Scientist: This site on serine acetyltransferase mixes charged side chains, hydrophobic ones and exposed backbone across strands, loops and helix. A nanobody has to make up for the water it displaces from each polar group while fitting the shape of the rest.

The target sequence is: MSIREEISVIKKNDPSVKSTLEILLTYPGFHAVLNHRLAHFFYRHKLYLLAKILATISRFFTGIEIHPGAKIGRRLFIDHGMGVVIGETAIVGDDVIIFHGVTLGGTGKETGQRHPKVGNHVLLSAHVQVLGPIEIGDYAKIGASAVVLKSIPAHTTAVGIPAKVVKVR

The starting nanobody is: QVQLVESGGGLVQAGGSLRLSCAASRSRFRIWMMGWYRQAPGKQRELVADITYLGIARYADSVKGRFTIARDNAKNTAYLQMNSLKPEDTAVYYCNAEYATDDPIELWGQGTQVTVSS

Predicted starting complex, target first:
């Protein structure tokens, strides 16, 4: 994991960025992802209390909740960030965009993989709710406020409540 | 008010090159994906190439190795460099843009003709 790589992703995703210092000081998604790398390291080494403390501190400052157990790929871009929740068994691939209010949530029982697996290059628009042990395929785009209860094929666009595929690429 | 403006098409001999440009007008929304599709007479529109805002490109098998897609995020412009053109590349080429918004938005250009003579 490289801080340079994470900063590059923000510059590419946000045309309003004026400087690297702006990112370092004011981008909650950058801080949340960076903190999660450390929290996940402690989680993997069974330092659960320390990992949770780090995640709690990050949530306080950023408005973004990422459970230390979540597996987060490279170059995750979280825009705005407030109200994002990513559950313990969630898997997020590389080059994903997540807007504010997105939930990667489970069904309540801890019996293994219970949170979504999000593929590479996925766009999760504002307030998308992805619930259960379902898969969002690579290059999928999920429209704002959609509630995703079933797996979404790669290279598709899904919208609505419940989410339905409306475009195949 | 968002528009896509395509340019760079034309007539070229087989083996030649062309460079297509697609400029998106100013928008408050980020462009998630830009790409090129083509449609030959009597055929369905097919993907030629697309490219994410991070510069990760995807190509149709028929053009891989000959075409290169690039984008300039500062100018909201995508470029398709088409080398080693073949008569079967003759088609109307359409630019497509998908925006990273809280609501699905997709735009198409009006198309530019590319004709490759034998």
């Amino acid at each position: 994991m490289s801080i340079r790589e994470e900063i590059s992703v923000i510059k590419k995703n946000d045309p309003s960025v004026k400087s690297t210092l702006e990112i370092l000081l004011t981008y909650p998604g950058f801080h949340a992802v960076l903190n999660h790398r450390l929290a996940h390291f402690f989680y993997r080494h069974k330092l659960y209390l320390l990992a949770k403390i780090l995640a709690t501190i990050s949530r306080f400052f950023t408005g973004i909740e990422i459970h230390p157990g979540a597996k987060i790929g490279r170059r995750l871009f979280i825009d705005h960030g407030m109200g994002v929740v990513i559950g313990e068994t969630a898997i997020v691939g590389d080059d994903v965009i997540i807007f504010h209010g997105v939930t990667l949530g489970g069904t309540g029982k801890e019996t293994g993989q219970r949170h979504p697996k999000v593929g590479n290059h996925v766009l999760l628009s504002a307030h998308v709710q992805v619930l259960g042990p379902i898969e969002i395929g690579d290059y999928a785009k999920i429209g704002a406020s959609a509630v995703v209860l079933k797996s979404i094929p790669a290279h598709t666009t899904a919208v609505g409540i419940p989410a339905k595929v409306v475009k195949v690429r | 008010q968002v528009q896509l403006v395509e340019s760079g098409g034309g007539l070229v001999q087989a083996g030649g090159s062309l460079r297509l440009s697609c400029a998106a007008s100013r928008s408050r929304f980020r462009i998630w994906m830009m790409g090129w599709y083509r449609q030959a007479p009597g055929k369905q529109r097919e993907l030629v190439a697309d490219i994410t805002y991070l510069g990760i490109a995807r190509y149709a098998d028929s053009v891989k190795g000959r075409f290169t897609i690039a984008r300039d995020n500062a100018k909201n412009t995508a470029y398709l460099q088409m080398n080693s053109l073949k008569p079967e590349d003759t088609a109307v080429y359409y630019c497509n843009a998908e925006y990273a918004t809280d609501d699905p938005i997709e735009l198409w250009g009006q198309g530019t003709q590319v004709t490759v003579s034998s």

Colleague: Every structure and binding effect we discuss is inferred by computation, not observed in an experiment. Residues are numbered sequentially along each chain, without an antibody scheme. Each candidate is compared with the working design, the best so far. Initially that is the starting nanobody, which has no reliable placement on the target.

Scientist: What happens with glutamate in place of Asp103, in the binder's CDR3 loop?

Colleague: The edit is computed to be unfavorable. It keeps the charge and adds a methylene, but neither version docks convincingly, so contacts cannot explain the difference.

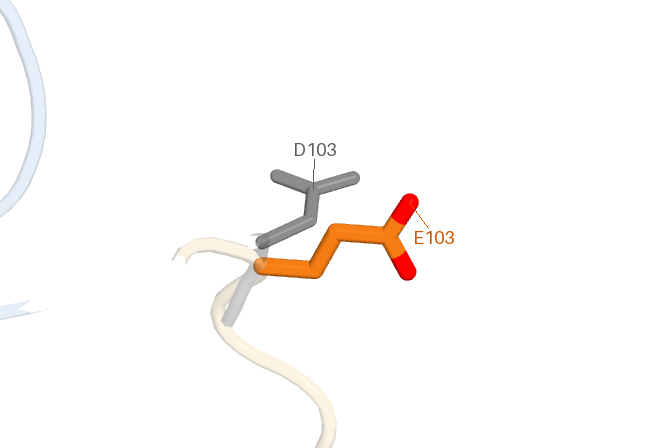
Glutamate in place of Asp103 is overlaid with the old side chain gray and the new orange, with no target residue, otherwise blue, near enough to draw. These views use one predicted model apiece and draw its polar contacts as dashes; the text follows the consensus of the predictions, so the two can differ.

Scientist: How about methionine in place of Tyr53 in CDR2, with serine in place of Ala100 and leucines in place of Thr101 and Glu106 in CDR3?

Colleague: That candidate is a poorer predicted binder. It gives up a ring and a charge for mostly aliphatic side chains. Its placement remains uncertain, and no single edit can be blamed.

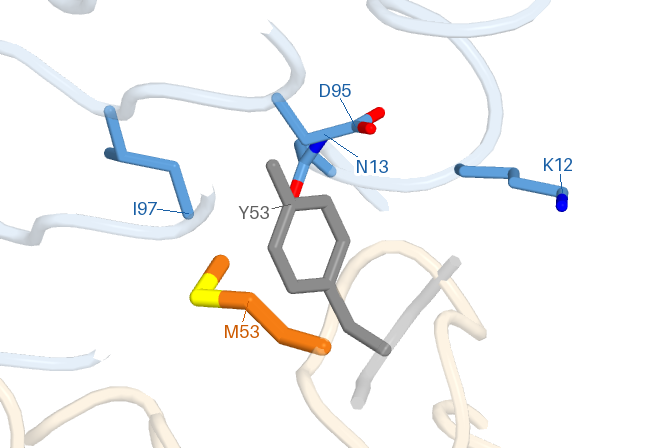
Methionine in place of Tyr53 appears with target Lys12, Asn13, Asp95 and Ile97.

Scientist: And aspartate in place of Glu106, alone?

Colleague: The modelled interface improves, and this becomes the working design. The nanobody now takes a definite position, with Asp106 forming a salt bridge to target Lys167. Since the charge is unchanged, the shorter side chain presumably holds the carboxylate in a more suitable spot.

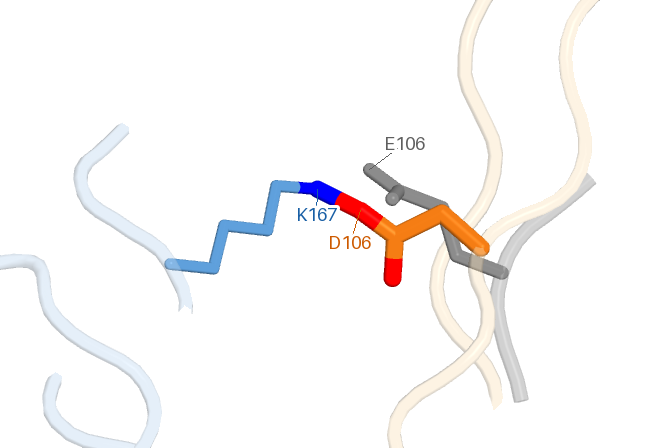
Aspartate in place of Glu106 is shown beside target Lys167.

Scientist: What does glycine in place of Asp102 do in CDR3?

Colleague: It is predicted to be harmless but no gain, and is not kept. Aspartate only grazes target Ser125 and Ala144, and glycine grazes those and Gly143. The binder's Thr101 gains a backbone hydrogen bond to target Ser125, while its Trp32 loses contact with target Tyr139, changes that may cancel.

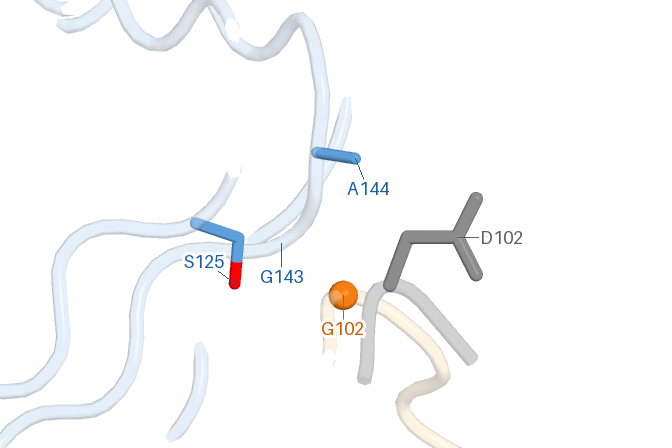
Glycine in place of Asp102 appears with target Ser125, Gly143 and Ala144.

Scientist: What about aspartate in place of Glu98, also in CDR3?

Colleague: The modelled interface deteriorates. Glutamate pairs with target Lys167 and Arg169 and lies against that arginine. Aspartate keeps both salt bridges and adds one to target Lys141, but loses the packing. Elsewhere the binder's Tyr53 and Leu54 gain contacts, while Arg30 and Thr52 lose some. The shorter reach may pull the nanobody into a poorer fit despite the extra salt bridge.

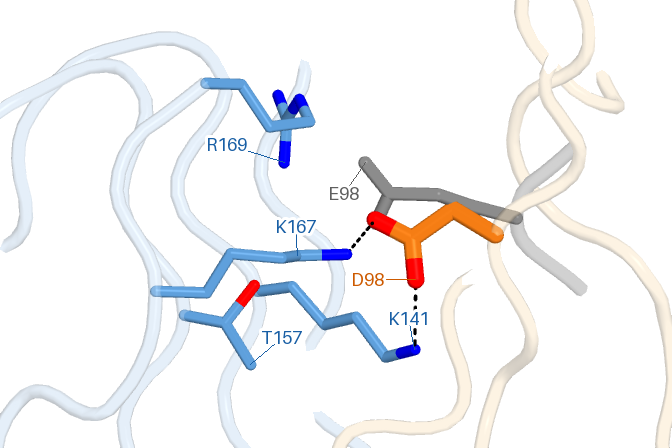
Aspartate in place of Glu98 is drawn with target Lys141, Thr157, Lys167 and Arg169.

Scientist: Suppose we have leucine in place of Ile56 in CDR2 and phenylalanine in place of Tyr99 in CDR3?

Colleague: The pair is computed to be neutral, so the working design stays. Leucine rests on target His121 as isoleucine does. Binder residue 99 bonds to target Lys141 through its backbone, which needs no hydroxyl. A new backbone hydrogen bond from binder Thr101 to target Ser125 brings no evident benefit.

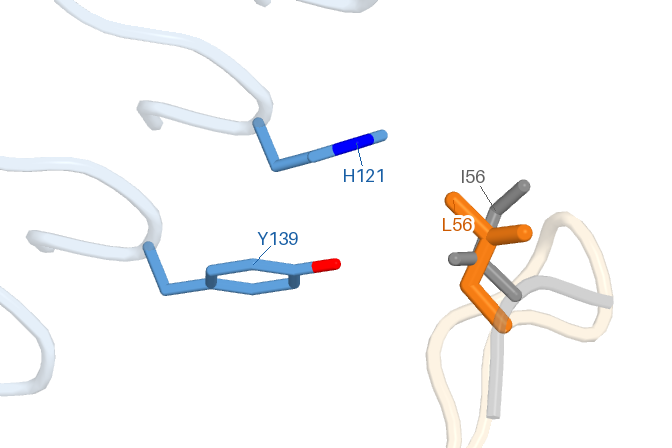
Leucine in place of Ile56 appears with target His121 and Tyr139.

Scientist: And isoleucine in place of Pro104 in CDR3?

Colleague: That is predicted to be harmful. Proline sits against target Val159, whereas the isoleucine candidate cannot be placed reliably. Both are nonpolar, so the ring's shape or its restraint on the loop probably matters.

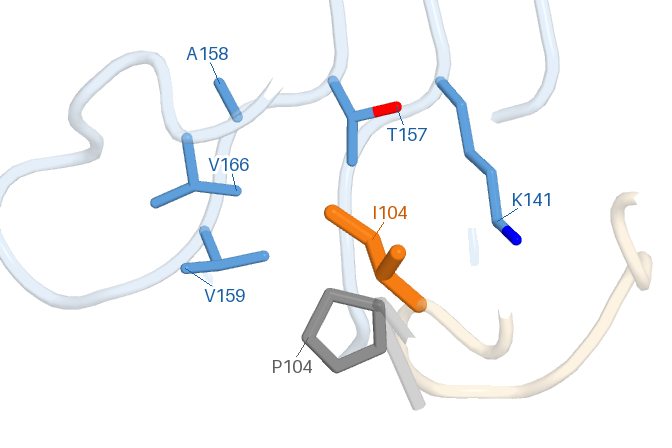
Isoleucine in place of Pro104 is overlaid on the earlier pose near target Thr157, Val159 and Val166.

Scientist: What follows from asparagine in place of Asp106?

Colleague: It gives a far poorer predicted binder. The salt bridge to target Lys167 goes, along with any dependable pose. Asparagine is nearly the same size as aspartate but neutral, which points to the charge as the important feature.

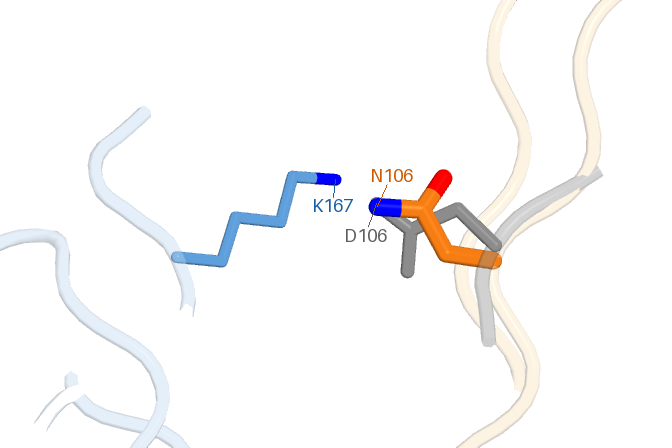
Asparagine in place of Asp106 is superimposed on the earlier pose beside target Lys167.

Scientist: Consider isoleucine in place of Trp32 in CDR1, with phenylalanine in place of Tyr53.

Colleague: Together they are computed to be strongly unfavorable. Tryptophan's broad ring contacts target Leu123, Tyr139, Lys141 and Arg169. Tyrosine lies against target Lys12, Asn13 and Ile97, and hydrogen bonds to that asparagine. The candidate has no settled pose. Isoleucine plausibly cannot cover the same surface, but the lost hydroxyl could contribute too.

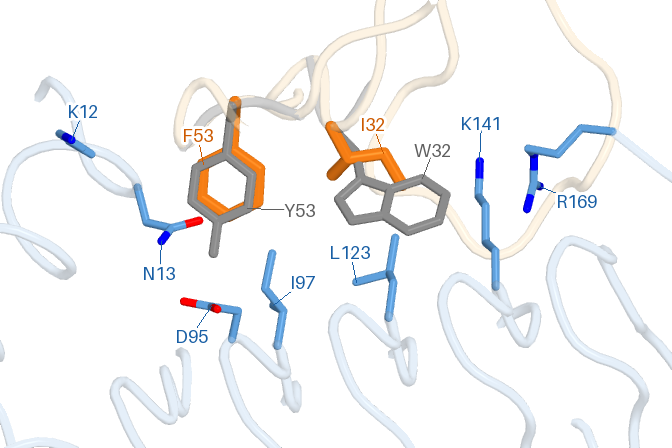
Isoleucine in place of Trp32 and phenylalanine in place of Tyr53 are overlaid on the earlier pose near target Asn13, Ile97, Leu123 and Lys141.

Scientist: What about threonine in place of Arg30 in CDR1, lysine in place of Arg58 in CDR2, isoleucine in place of Asp102 and valine in place of Pro104?

Colleague: The modelled interface deteriorates sharply. In the working design, Arg30 pairs with target Asp79 and contacts target Asn13 and Pro15. Binder Arg58 hydrogen bonds to the target's His155 and Arg169 backbone. With both arginines and the proline replaced, no credible pose remains, and the four effects cannot be separated.

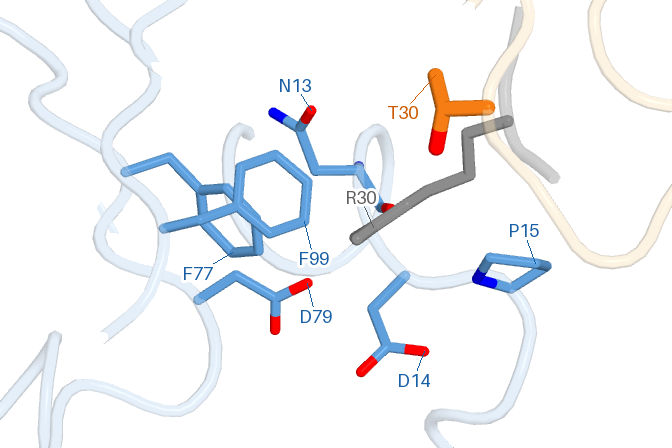
Threonine in place of Arg30 is laid onto the earlier pose near target Asn13, Pro15 and Asp79.

Scientist: And aspartate in place of Tyr53, arginine in place of Leu54, threonine in place of Ile56 and asparagine in place of Tyr99?

Colleague: This is a better predicted binder, and all four edits carry forward. In CDR2, leucine merely touches target Lys12 and Asp95, whereas arginine forms a salt bridge with that aspartate and hydrogen bonds to the backbone of target Arg75. Binder Asp53 gives up most of the tyrosine's contacts, while Thr56 and Asn99 preserve their predecessors'. The new charge pair may outweigh the loss, though no candidate isolates it.

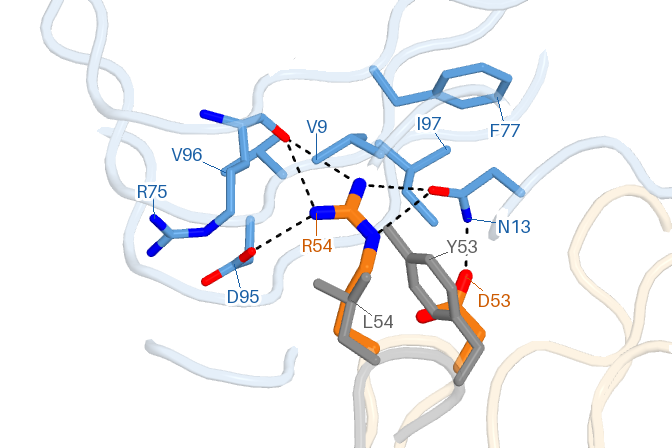
Arginine in place of Leu54 and aspartate in place of Tyr53 appear with target Asn13, Arg75, Asp95 and Ile97.

Scientist: How does isoleucine in place of Ala100 fare with glycine in place of Asp102?

Colleague: The pair is predicted to be helpful and joins the working design. Alanine hardly reaches the target, but isoleucine packs against its hydrophobic Ile97, Phe99 and Leu123. Where aspartate has no steady contact, glycine bonds backbone to backbone with target Ala144. Binder Thr101 also gains a backbone hydrogen bond to target Lys141. Glycine alone is neutral in an earlier design, suggesting that isoleucine or the combination matters.

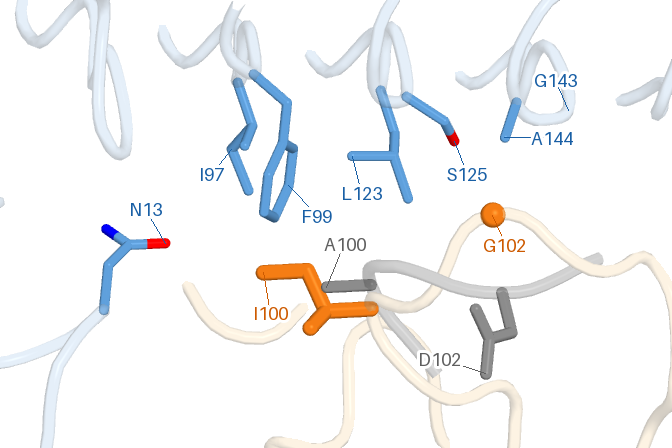
Isoleucine in place of Ala100 and glycine in place of Asp102 are shown with target Ile97, Phe99, Leu123 and Ala144.

Scientist: What about lysine in place of Arg30 and phenylalanine in place of Asp53?

Colleague: They are computed to be very unfavorable. Lysine still touches target Pro15 but loses arginine's salt bridge to target Asp79 and its hydrogen bond to the target's Asn13 backbone. Phenylalanine adds packing on that asparagine. Arginine's forked tip may serve two partners as lysine cannot, although either edit could be responsible.

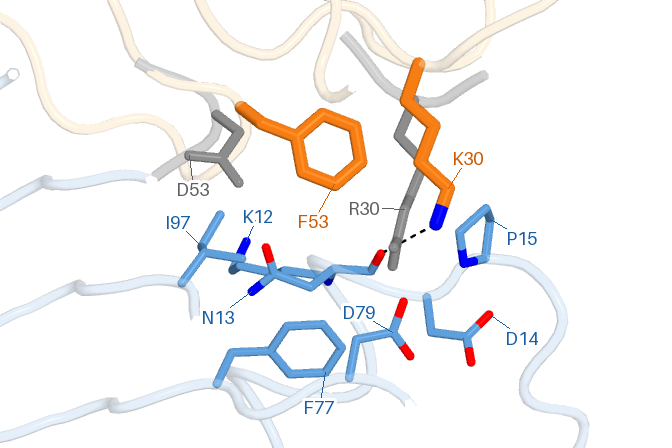
Lysine in place of Arg30 and phenylalanine in place of Asp53 appear with target Asn13, Pro15 and Asp79.

Scientist: And threonine in place of Asp106?

Colleague: That is a much poorer predicted binder. The salt bridge and packing with target Lys167 give way to a hydrogen bond. Binder Thr101 and Asp103 lose their backbone bonds to target Lys141, which engages binder Glu98 and Asn99 instead. A neutral polar group again seems an inadequate substitute for the carboxylate.

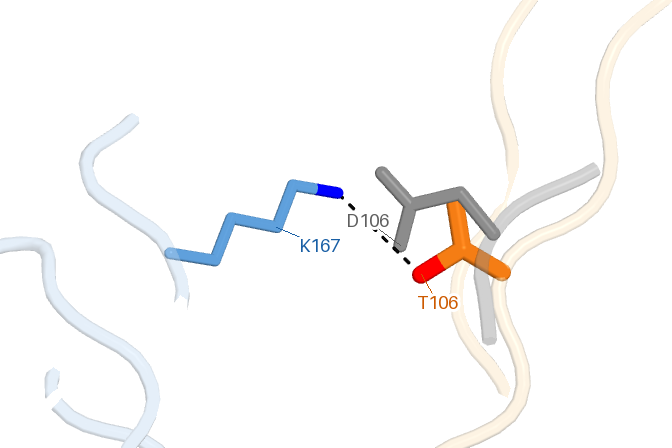
Threonine in place of Asp106 is drawn beside target Lys167.

Scientist: What comes of phenylalanine in place of Asn99 with proline in place of Gly102?

Colleague: The combination is predicted to be harmful. Both positions keep their backbone bonds, and proline adds contact with the target's Phe99. However, the binder's Ile100 leaves target Leu123, its Thr101 loses the bond to target Lys141, and its Asp106 stops packing against target Lys167. Proline's rigidity might distort the loop, but it is not tested alone.

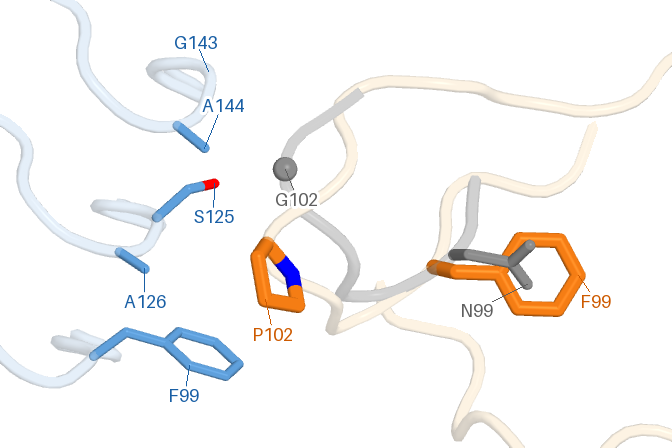
Proline in place of Gly102 and phenylalanine in place of Asn99 appear with target Phe99, Ser125 and Ala144.

Scientist: Take glycine in place of Thr52 in CDR2, tyrosines in place of Arg54 and Ile100, and leucine in place of Gly102.

Colleague: The modelled interface deteriorates greatly. These edits replace the threonine resting on target Tyr139, the arginine paired with target Asp95, and two well-seated CDR3 residues. The pose becomes uncertain, and either lost contacts or added bulk could be the cause.

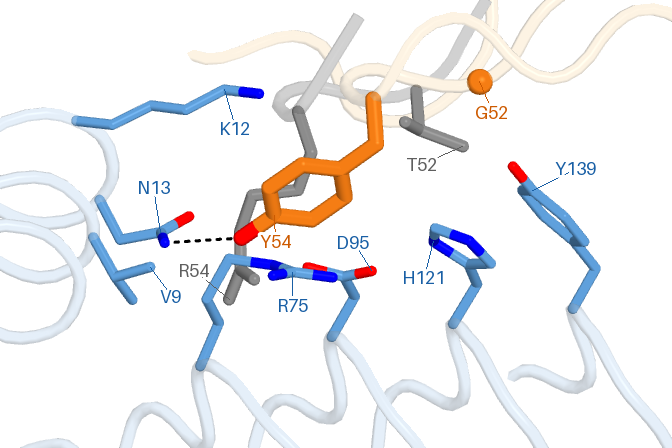
Tyrosine in place of Arg54 and glycine in place of Thr52 are shown with target Arg75, Asp95 and Tyr139.

Scientist: How about aspartate in place of Gly102 and serine in place of Asp106?

Colleague: They are predicted to be very harmful. The original residues engage target Ala144 and Lys167, while the candidate finds no trustworthy position. Net charge is unchanged, which suggests that where the acid sits matters.

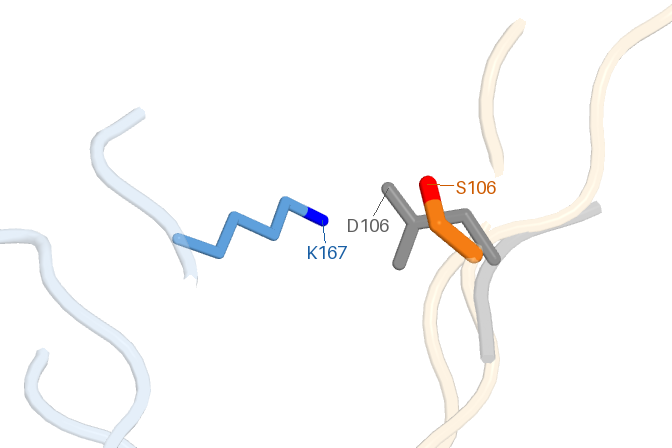
Serine in place of Asp106 is overlaid on the earlier pose beside target Lys167.

Scientist: And phenylalanine in place of Asn99 with arginine in place of Thr101?

Colleague: The pair is computed to be favorable and is kept. Both positions bond to target Lys141 through their backbones, before and after. Binder Ile100 loses packing on target Ile97 and Leu123, as does binder Asp106 on target Lys167, so the contacts do not explain the gain.

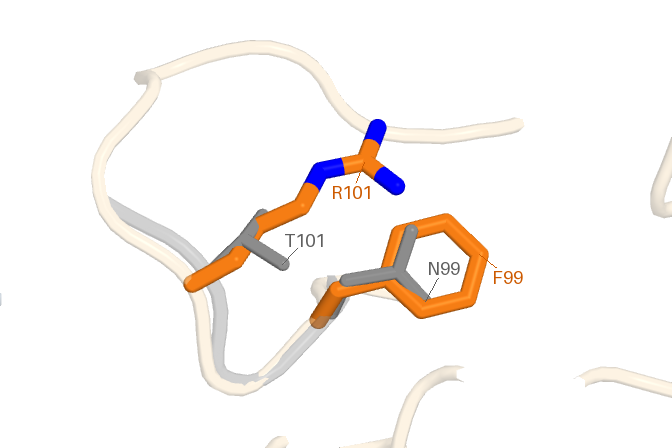
Phenylalanine in place of Asn99 and arginine in place of Thr101 appear with no target residue close enough to draw.

Scientist: Which design is best overall?

Colleague: That one, a far better predicted binder than the start, with a confidently modelled interface. It carries Asp53, Arg54, Thr56, Phe99, Ile100, Arg101, Gly102 and Asp106.

Its sequence is: QVQLVESGGGLVQAGGSLRLSCAASRSRFRIWMMGWYRQAPGKQRELVADITDRGTARYADSVKGRFTIARDNAKNTAYLQMNSLKPEDTAVYYCNAEFIRGDPIDLWGQGTQVTVSS

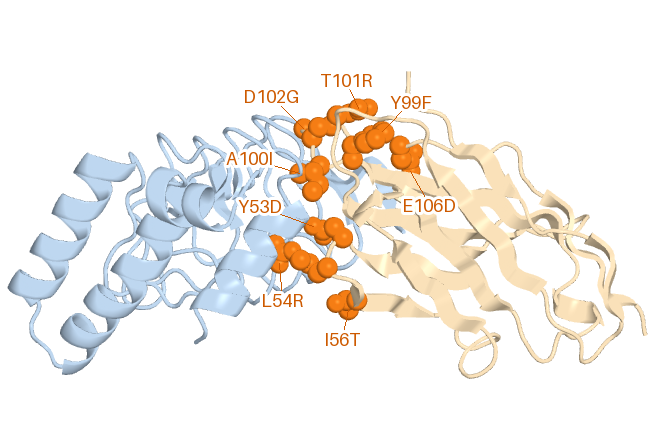
The whole complex shows the target pale blue and the binder pale orange, with side chains that differ from the start as orange spheres.

Scientist: So what does this target want from a binder?

Colleague: The predictions favor charges with a suitable reach. The clearest cases are a short acid at binder position 106, facing target Lys167, and a longer one at 98, facing target Lys167 and Arg169. On evidence from combined edits, they also favor arginines at 30 and 54 for target Asp79 and Asp95, a broad aromatic at 32, and an aliphatic side chain at 100 against target Phe99. Binder Pro104 covers target Val159, binder Arg58 engages target His155, and the CDR3 backbone, with glycine at 102, hydrogen bonds to target Lys141 and Ala144.

The predictions argue against neutralizing or lengthening the binder's Asp106, shortening its Glu98, or trading its Pro104 for isoleucine. More tentatively, they discourage replacing its Arg30 or Trp32, or adding bulk at 102. Even a chemically similar substitute has to suit the geometry of this site.